A mostly nonpolar protein surface bordered by charges poses a double problem: a partner must bury the hydrocarbon without crowding it, and must suit the charges at the rim. The target here, a FliH/SctL family protein from Paraclostridium (possibly one domain of it), presented such a surface, built mainly from helices. The binder was a 63-residue minibinder that met it with two helices. All structures and binding changes described are computational predictions, not observations.

Target sequence: MGLRNGYEDGYKESYEDNIEKAKRESEEIINKASNILLQSNEQFTDFLKDSKKDIISLSISIAEKVLKEKFKDIDSMNNILEATIKEYEIKENFVIRTNAIHIEKINEQLNELKSQQLIKGESFILADDFIEPGNAIIETNKGRLIVGVDCVLEKVKEELL

Starting binder: SFSIADAISAIRFLLRFVEDDAEDDDDDGGSSSSSRRRELIDELRILLSILESIQEAESSSSQ

Co-folded model of the target and the binder:
């Protein structure tokens, strides 16, 4: 009786030990899989953050290349200024500071815009040799707007990179 | 080489990031930073408007 009960108890304990071992091994596998998934998600999130800067840099390069290609000549400055005046409906007096090479064409455009009643205030143009061709600054009592591909895209680099 | 459409998409993409940063500003201390960012948004929108005008003009240049 005692020997037979000891054999059955030993078999029963071995069976329960194997089931508990299998449970622990299953939990370990599940935990390892969960950790791999979490680590992969963190690596993906980190990849997206690093890729964000690369995508921003690429977007700046695309815009810069196309805008500089389209705005190579002196007449392109007039198109930028006209769009700026129309977009912001400038109603107050303003001063345009730009490179001397743009002055004559911009004066002609301002006179045309005045004849179309698109300019409400007085407009003035000043040559500024420190401003590179293709760039201008419109100054009002409310602030200033930079008109020019290089300056705007440099601001984007400073703000986002 | 890149097209006008590519540049339009690039500018719109950049605007989204600049505008998102503006939403992160607190009212308590952002007057110079908020003002500078708003000017940048306006300047990017000018570039976008110009590109869209060029794109429209090129599509209608059949005359």
């Amino acid at each position: 009786m005692g020997l037979r009960n000891g054999y059955e108890d030993g078999y029963k304990e071995s069976y329960e030990d194997n089931i508990e071992k299998a449970k622990r091994e299953s939990e370990e596998i599940i935990n390892k899989a969960s950790n791999i998934l979490l680590q992969s998600n963190e690596q993906f999130t980190d990849f997206l953050k690093d890729s964000k800067k690369d995508i921003i840099s690429l977007s700046i390069s695309i815009a810069e290349k196309v805008l500089k290609e389209k705005f190579k000549d002196i007449d392109s400055m007039n198109n930028i200024l006209e769009a700026t005046i129309k977009e912001y409906e400038i109603k107050e007096n303003f001063v345009i500071r730009t490179n001397a090479i743009h002055i004559e064409k911009i004066n002609e455009q301002l006179n045309e815009l005045k004849s179309q009643q698109l300019i409400k205030g007085e407009s003035f143009i000043l040559a500024d040799d420190f401003i590179e061709p293709g760039n201008a600054i419109i100054e009002t009592n409310k602030g200033r707007l930079i008109v020019g591909v290089d300056c705007v895209l440099e601001k984007v680099k400073e703000e986002l990179l | 080489s890149f097209s006008i459409a590519d540049a339009i998409s690039a500018i719109r993409f950049l605007l989204r990031f600049v505008e998102d940063d503006a939403e992160d500003d607190d009212d308590d201390g952002g007057s110079s930073s908020s003002s500078r960012r708003r000017e940048l948004i306006d300047e990017l929108r000018i570039l976008l408007s110009i590109l869209e005008s060029i794109q429209e003009a090129e599509s209608s240049s059949s005359q």

Each variant was built on the running best, initially the starting binder, and compared with it. Changed residues always belong to the binder, and the residues they contact to the target.

## Variant 1: Two tyrosines

F2→Y altered a loop residue resting on target I62 and K65, and I46→Y a second-helix residue against Y88. Predicted binding resembled that of the running best, which stayed in place. Y2 kept the same partners, while Y46 met I80 and hydrogen-bonded to the S76 backbone, apparently an even exchange.

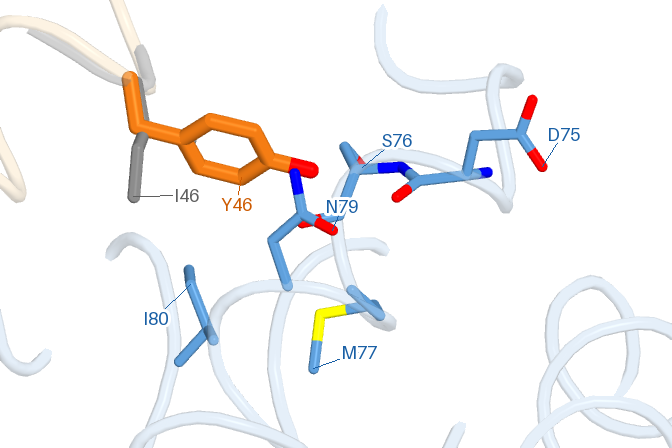
I46→Y near target S76 and I80, with the old side chain gray, the new one orange and target residues blue. Only one of the repeated predictions is pictured each time, with dashes for its possible hydrogen bonds; the description keeps to bonds found in a majority of the models.

## Variant 2: Along the second helix

R37→Y and E43→L removed salt bridges to target E159 and K155, respectively; E43 had also touched I146 and V152. I46→W replaced the neighbor of Y88. Together they made computed binding weaker. Y37 found no lasting partner, L43 lay against V152 and K155, and W46 reached the S76 backbone, I80 and V149. The binder shifted, perhaps to accommodate the indole, and its L14 lost target V156.

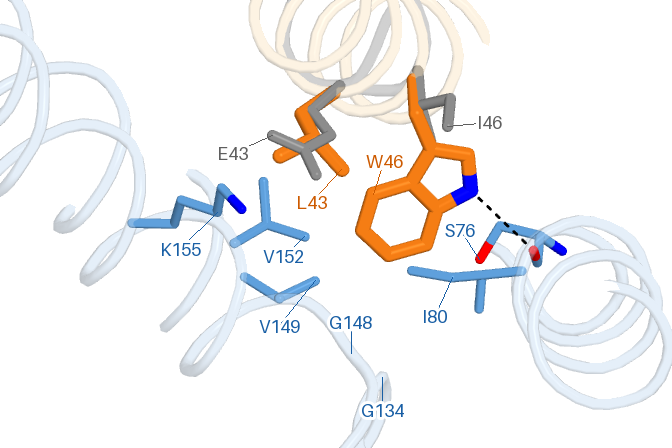
I46→W and E43→L near target S76, I80, V152 and K155.

## Variant 3: Redistributing bulk

F2→L and L44→A shrank residues touching target I62/K65 and V152/V156, respectively, while I46→W added bulk beside Y88. In the model, these changes appeared to impair binding severely, and no reliable complex emerged. Alanine may have left a cavity over the valines, although its effect was not isolated.

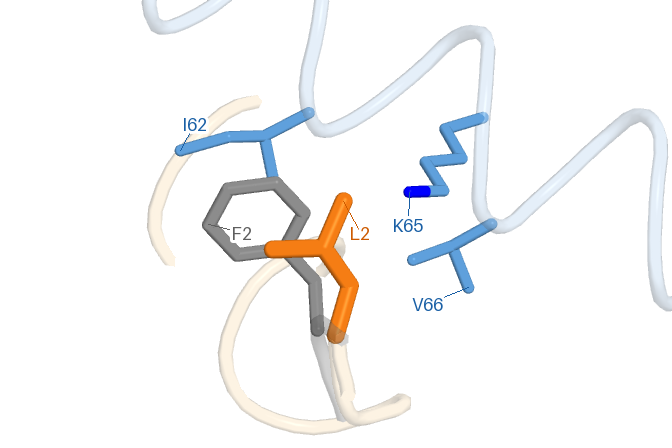
F2→L beside target I62, K65 and V66.

## Variant 4: Three leucines

L40→E, L44→F and L51→A replaced leucines covering target K155/V156/E159, V152/V156 and L67, respectively. The prediction was that, should they be made, recognition would deteriorate sharply. The binder could not be placed with confidence. A carboxylate near E159, a crowded ring and lost cover for L67 were all plausible causes.

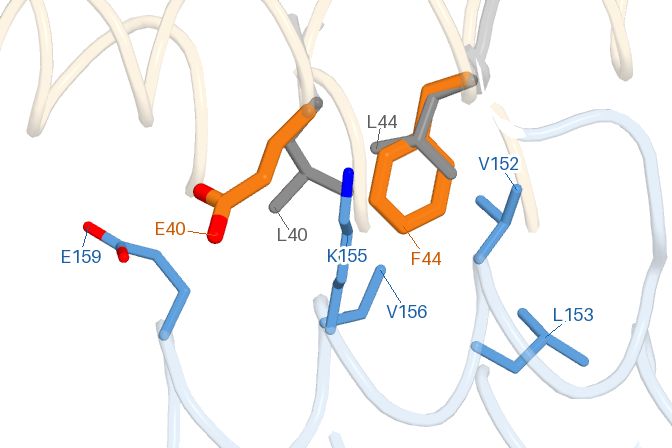
L44→F and L40→E near target V152, V156 and E159.

## Variant 5: Rings near K155

E39→F replaced a residue grazing target K155, L40→F one lying across K155, V156 and E159, and E43→H the salt-bridge partner of K155. Modeling suggested that the binder lost much of its affinity. Its position became uncertain, possibly because three rigid rings fitted poorly in so short a stretch.

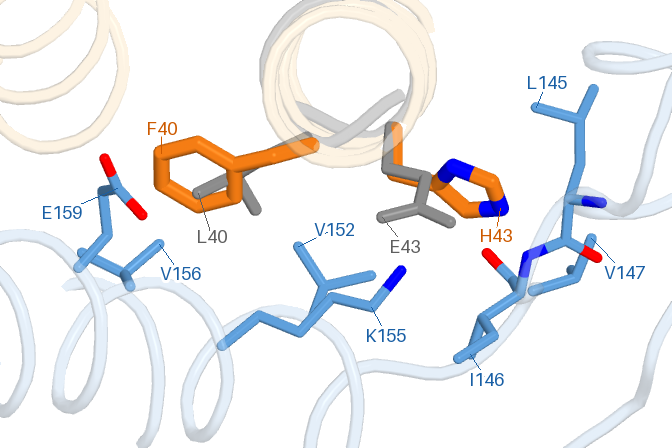
L40→F and E43→H near target V152, K155, V156 and E159.

## Variant 6: Removing two acids

D42→S altered a residue with no stable partner, and E43→L one touching target I146 and V152 and paired with K155. With both, engagement was predicted to be preserved, and the running best stood. S42 remained free, while L43 contacted V152 and K155. Binder R37 also lost its bridge to E159, suggesting that neither ion pair was indispensable.

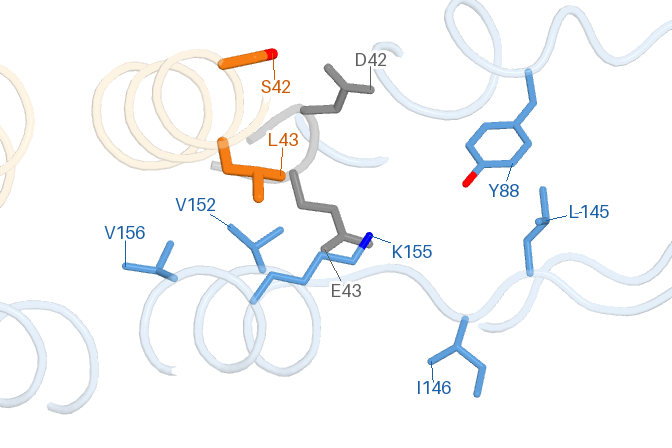
E43→L and D42→S near target Y88, V152 and K155.

## Variant 7: Charges at the rim

E43→D shortened the acid touching target I146, V152 and K155, and E58→K reversed the charge paired with K70. Computed binding trailed that of the running best. D43 retained its salt bridge but lost I146. K58 put a positive charge beside K70, and repulsion probably contributed.

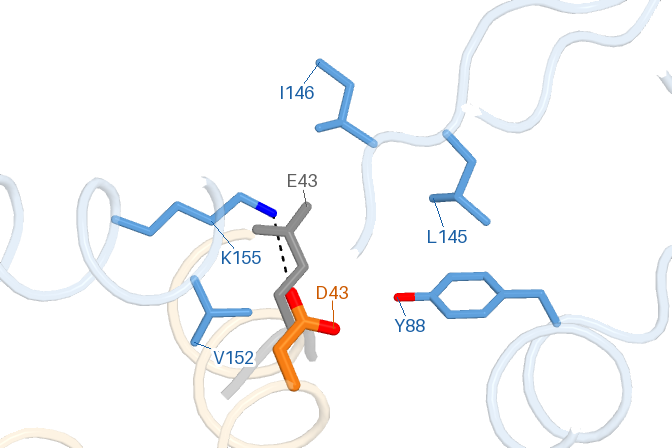
E43→D near target I146, V152 and K155.

## Variant 8: Two shorter side chains

E43→D, again at the K155 salt bridge, came with I50→T, at a contact with target F71 and I80. The pair made predicted binding essentially no different and was not kept. D43 again held K155 without I146, and T50 kept only F71. This tolerance pointed to E58→K as the previous variant's likelier liability.

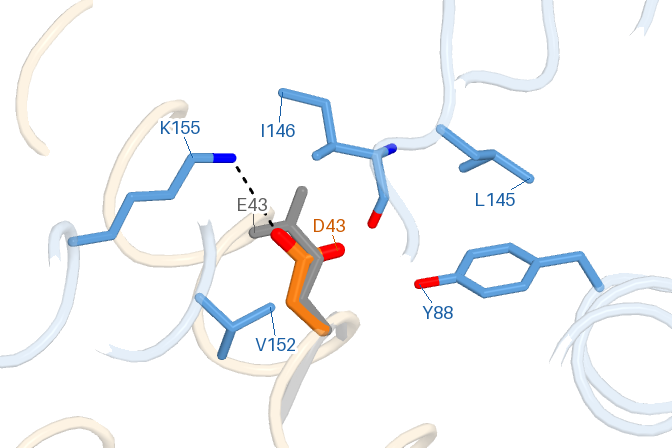
E43→D beside target Y88, I146 and K155.

## Variant 9: Three hydroxyls

F13→Y and V18→S altered first-helix contacts with target I55 and L160, while R37→Y removed the bridge to E159. The combination appeared to impair modeled binding greatly. No dependable arrangement was found; hydroxyls against hydrocarbon may have been costly to desolvate, but the cause remained unresolved.

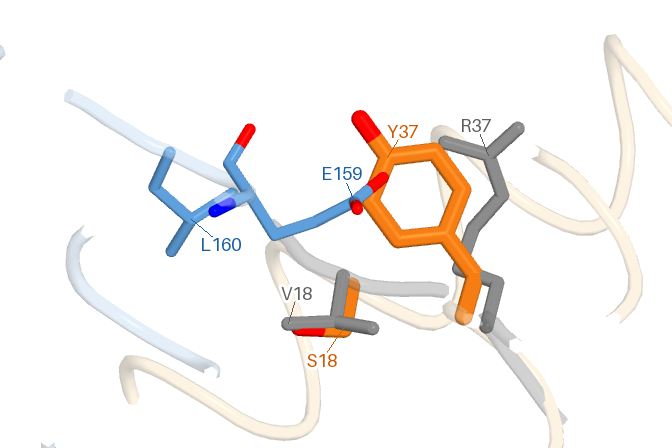
R37→Y and V18→S near target E159 and L160.

## Variant 10: Leucine at position 10

A10→L enlarged a methyl group set against target S59 and I62. D42→E lengthened an unpartnered acid, and E43→V removed the one paired with K155. Should these be made, the model indicated, recognition would deteriorate drastically. It offered no trustworthy complex. Leucine may have been too large where the helices approached closely.

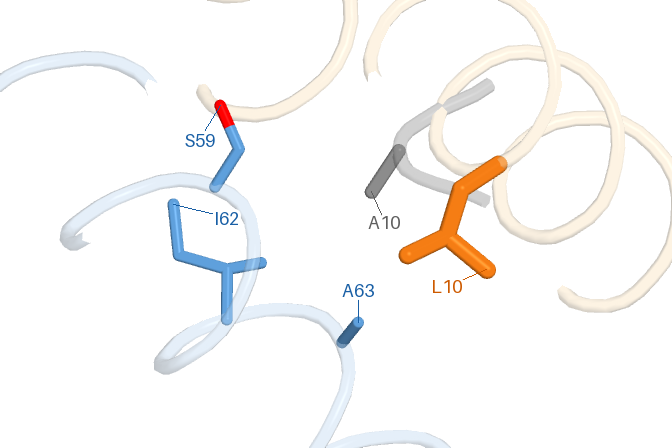
A10→L against target S59, I62 and A63.

## Variant 11: Valine at position 10

A10→V enlarged the same contact with target S59 and I62 more modestly, and E39→Q neutralized a residue skimming K155. Modeling suggested a large loss of affinity, with no well-defined binding mode. Since position 39 was peripheral, the branched valine was the likelier cause.

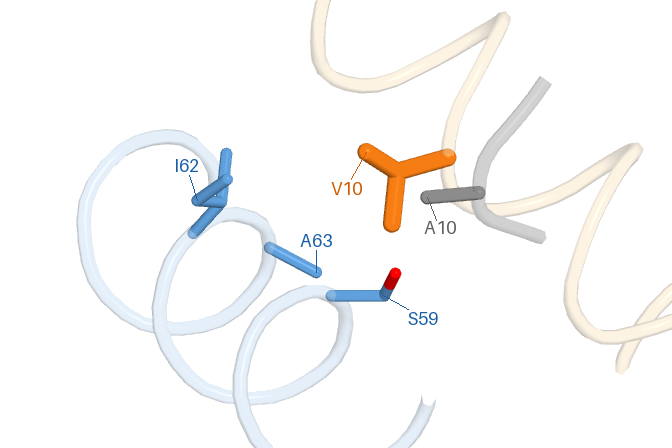
A10→V against target S59, I62 and A63.

## Variant 12: Rings on the first helix

A10→H altered the residue facing target S59 and I62, and V18→F the one touching L160. If the binder took on both, its engagement was expected to be badly impaired. Again no credible complex formed. The recurring pattern suggested that position 10 had room for little beyond a methyl group.

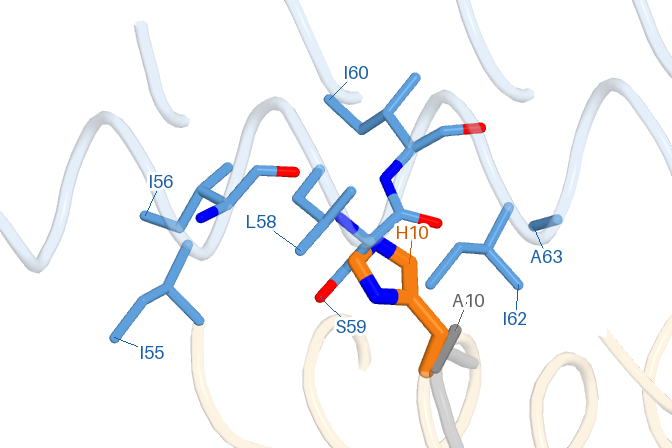
A10→H among target I55, S59, I62 and A63.

## Variant 13: Either side of K70

I4→K and E58→P replaced a nonpolar contact and a salt bridge with target K70, while L44→M altered the residue over V152 and V156. Predicted binding fell far behind that of the running best. K4 merely brushed V66, P58 had no persistent partner, and M44 kept only V156. Abandoning K70 probably hurt, and proline may also have disturbed the helix.

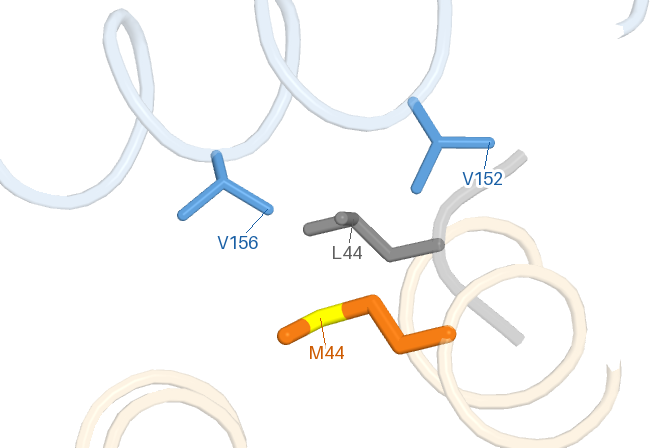
L44→M beside target V152 and V156.

## Variant 14: Hydroxyls on both helices

I4→T altered the contact with target K70, F17→Y the ring against K52, I56 and L160, and D42→S an unpartnered acid. These made computed binding stronger, and all three entered the new running best. T4 hydrogen-bonded to K70, Y17 kept I56 and L160, and S42 stayed free. The binder shifted, bringing its L40, L47 and I50 onto target L160, L153 and L67, though some other contacts lapsed. The hydrogen bond and reseating may both have helped; no single change could be credited.

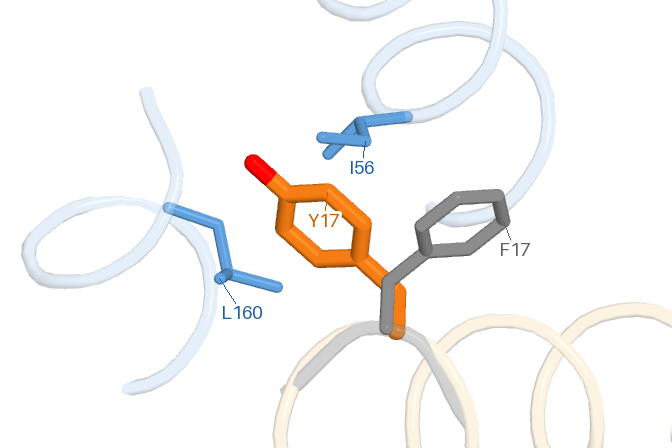
F17→Y against target I56 and L160.

## Variant 15: Tryptophan, histidine and alanine

Y17→W enlarged the ring on target I56 and L160, E43→H removed the K155 salt bridge, and L44→A trimmed the contact with V156. They appeared to impair predicted binding heavily. W17 exchanged L160 for K52, H43 touched V152 and K155 without the ion pair, and A44 scarcely reached V156. Thinner nonpolar packing was a likely explanation, consistent with earlier replacements of L44.

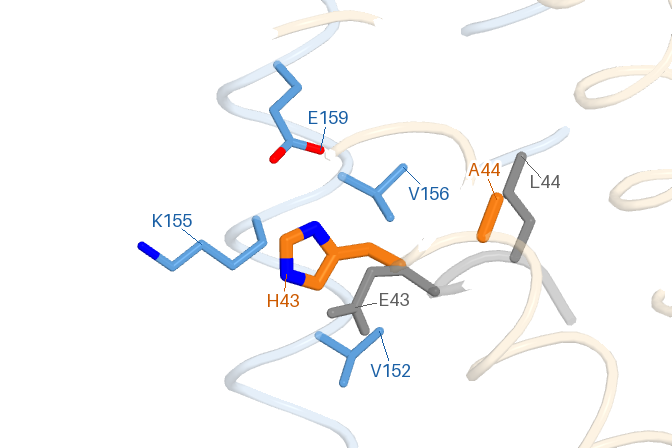
E43→H and L44→A near target V152, K155 and V156.

## Variant 16: Arginine and leucine

S33→R altered a residue without a regular partner, and E43→L the acid touching target V152 and paired with K155. Should both be made, recognition was predicted to improve, and this variant became the running best. R33 made no steady contact, whereas L43 lay against I146, V152 and K155. Leucine had missed I146 in variants 2 and 6, so the reseated binder may have suited it better. A longer-range contribution from R33 could not be excluded.

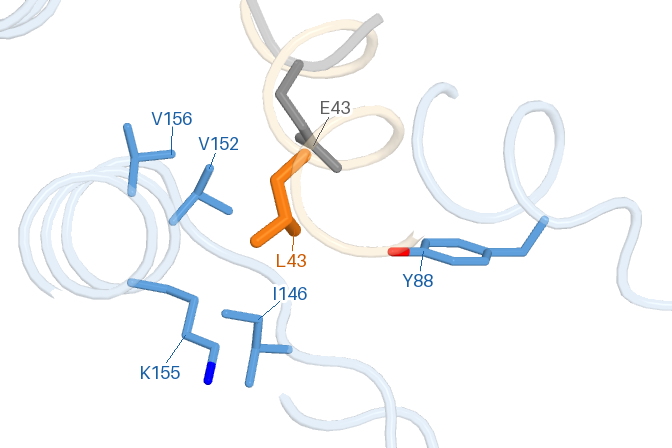
E43→L among target I146, V152 and K155.

## Variant 17: Positions 10 and 47

A10→L again enlarged the contact with target S59 and I62, while L47→Q put an amide in place of a leucine on V152. Modeling suggested that the binder lost substantial affinity, and its placement was unreliable. Crowding at position 10 could have sufficed, though burying an amide might have added to the cost.

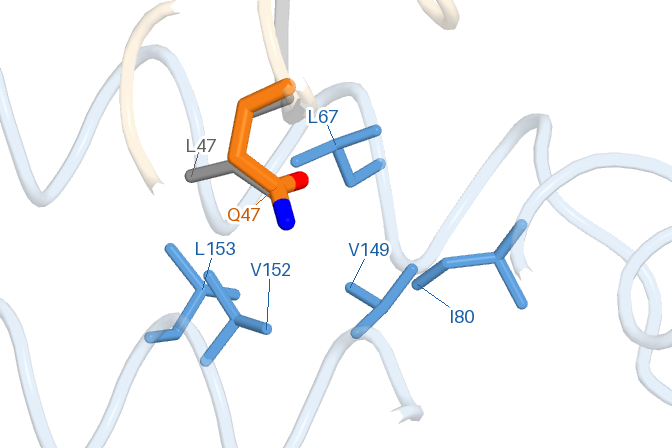
L47→Q among target L67, I80, V152 and L153.

## Variant 18: The first helix's inner face

A7→R replaced a small residue on target V66, and L14→I moved the branch point of a side chain touching I56, S59 and I60. With these, engagement would likely be greatly impaired, according to the model, which produced no convincing complex. A long cation and a β-branched side chain could each have disrupted this close fit.

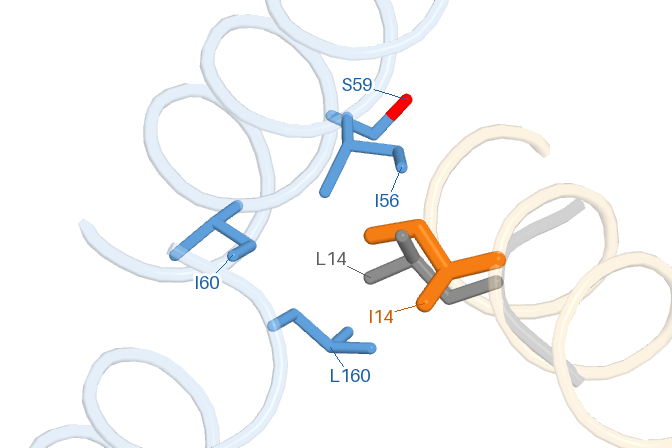
L14→I near target I56, S59 and I60.

## Variant 19: Proline and aspartate

F2→P altered the loop contact with target I62, and L43→D the residue on I146, V152 and K155. Predicted binding trailed that of the running best. P2 touched I62, K65 and V66, while D43 restored the K155 salt bridge but lost I146. In this setting the ion pair apparently did not repay the lost nonpolar contact, although proline's part was not separated.

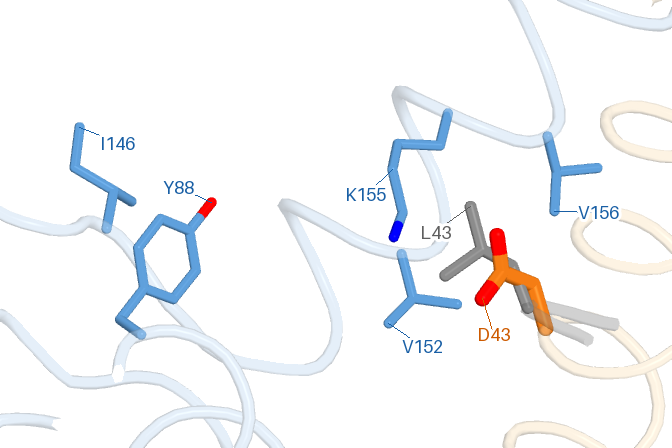
L43→D near target I146, V152 and K155.

## What the target wants

The best design was variant 16, carrying I4→T, F17→Y, S33→R, D42→S and E43→L. Its modeled interface was confident, and its predicted binding far surpassed the starting binder's.

Final binder: SFSTADAISAIRFLLRYVEDDAEDDDDDGGSSRSSRRRELISLLRILLSILESIQEAESSSSQ

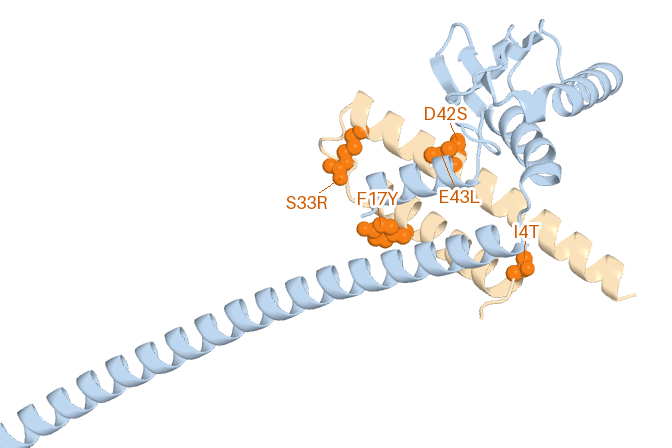
The final complex, with the target pale blue, the binder pale orange and side chains differing from the start as orange spheres.

The predictions favored a close nonpolar fit, although changes always came in groups, so each preference is an inference. On the binder's first helix, small A7 and A10 met target V66 and S59/I62, L14 covered I56 and I60, and aromatic residues at 13 and 17 lay on I55 and I56/L160. On the second, leucines at 40, 43, 44 and 47 covered the region from I146 to L160, while I46, I50 and L51 met I80, F71 and L67.

At the rim, the predictions favored a hydrogen-bonding T4 and an acidic E58 for target K70. The final model also paired binder S42 and R45 with target E87, though S42 had shown no such contact when introduced. A salt bridge to K155 seemed optional. They disfavored enlarging A10, replacing L44, placing positive charge beside K70, and adding bulk or polarity within the nonpolar core.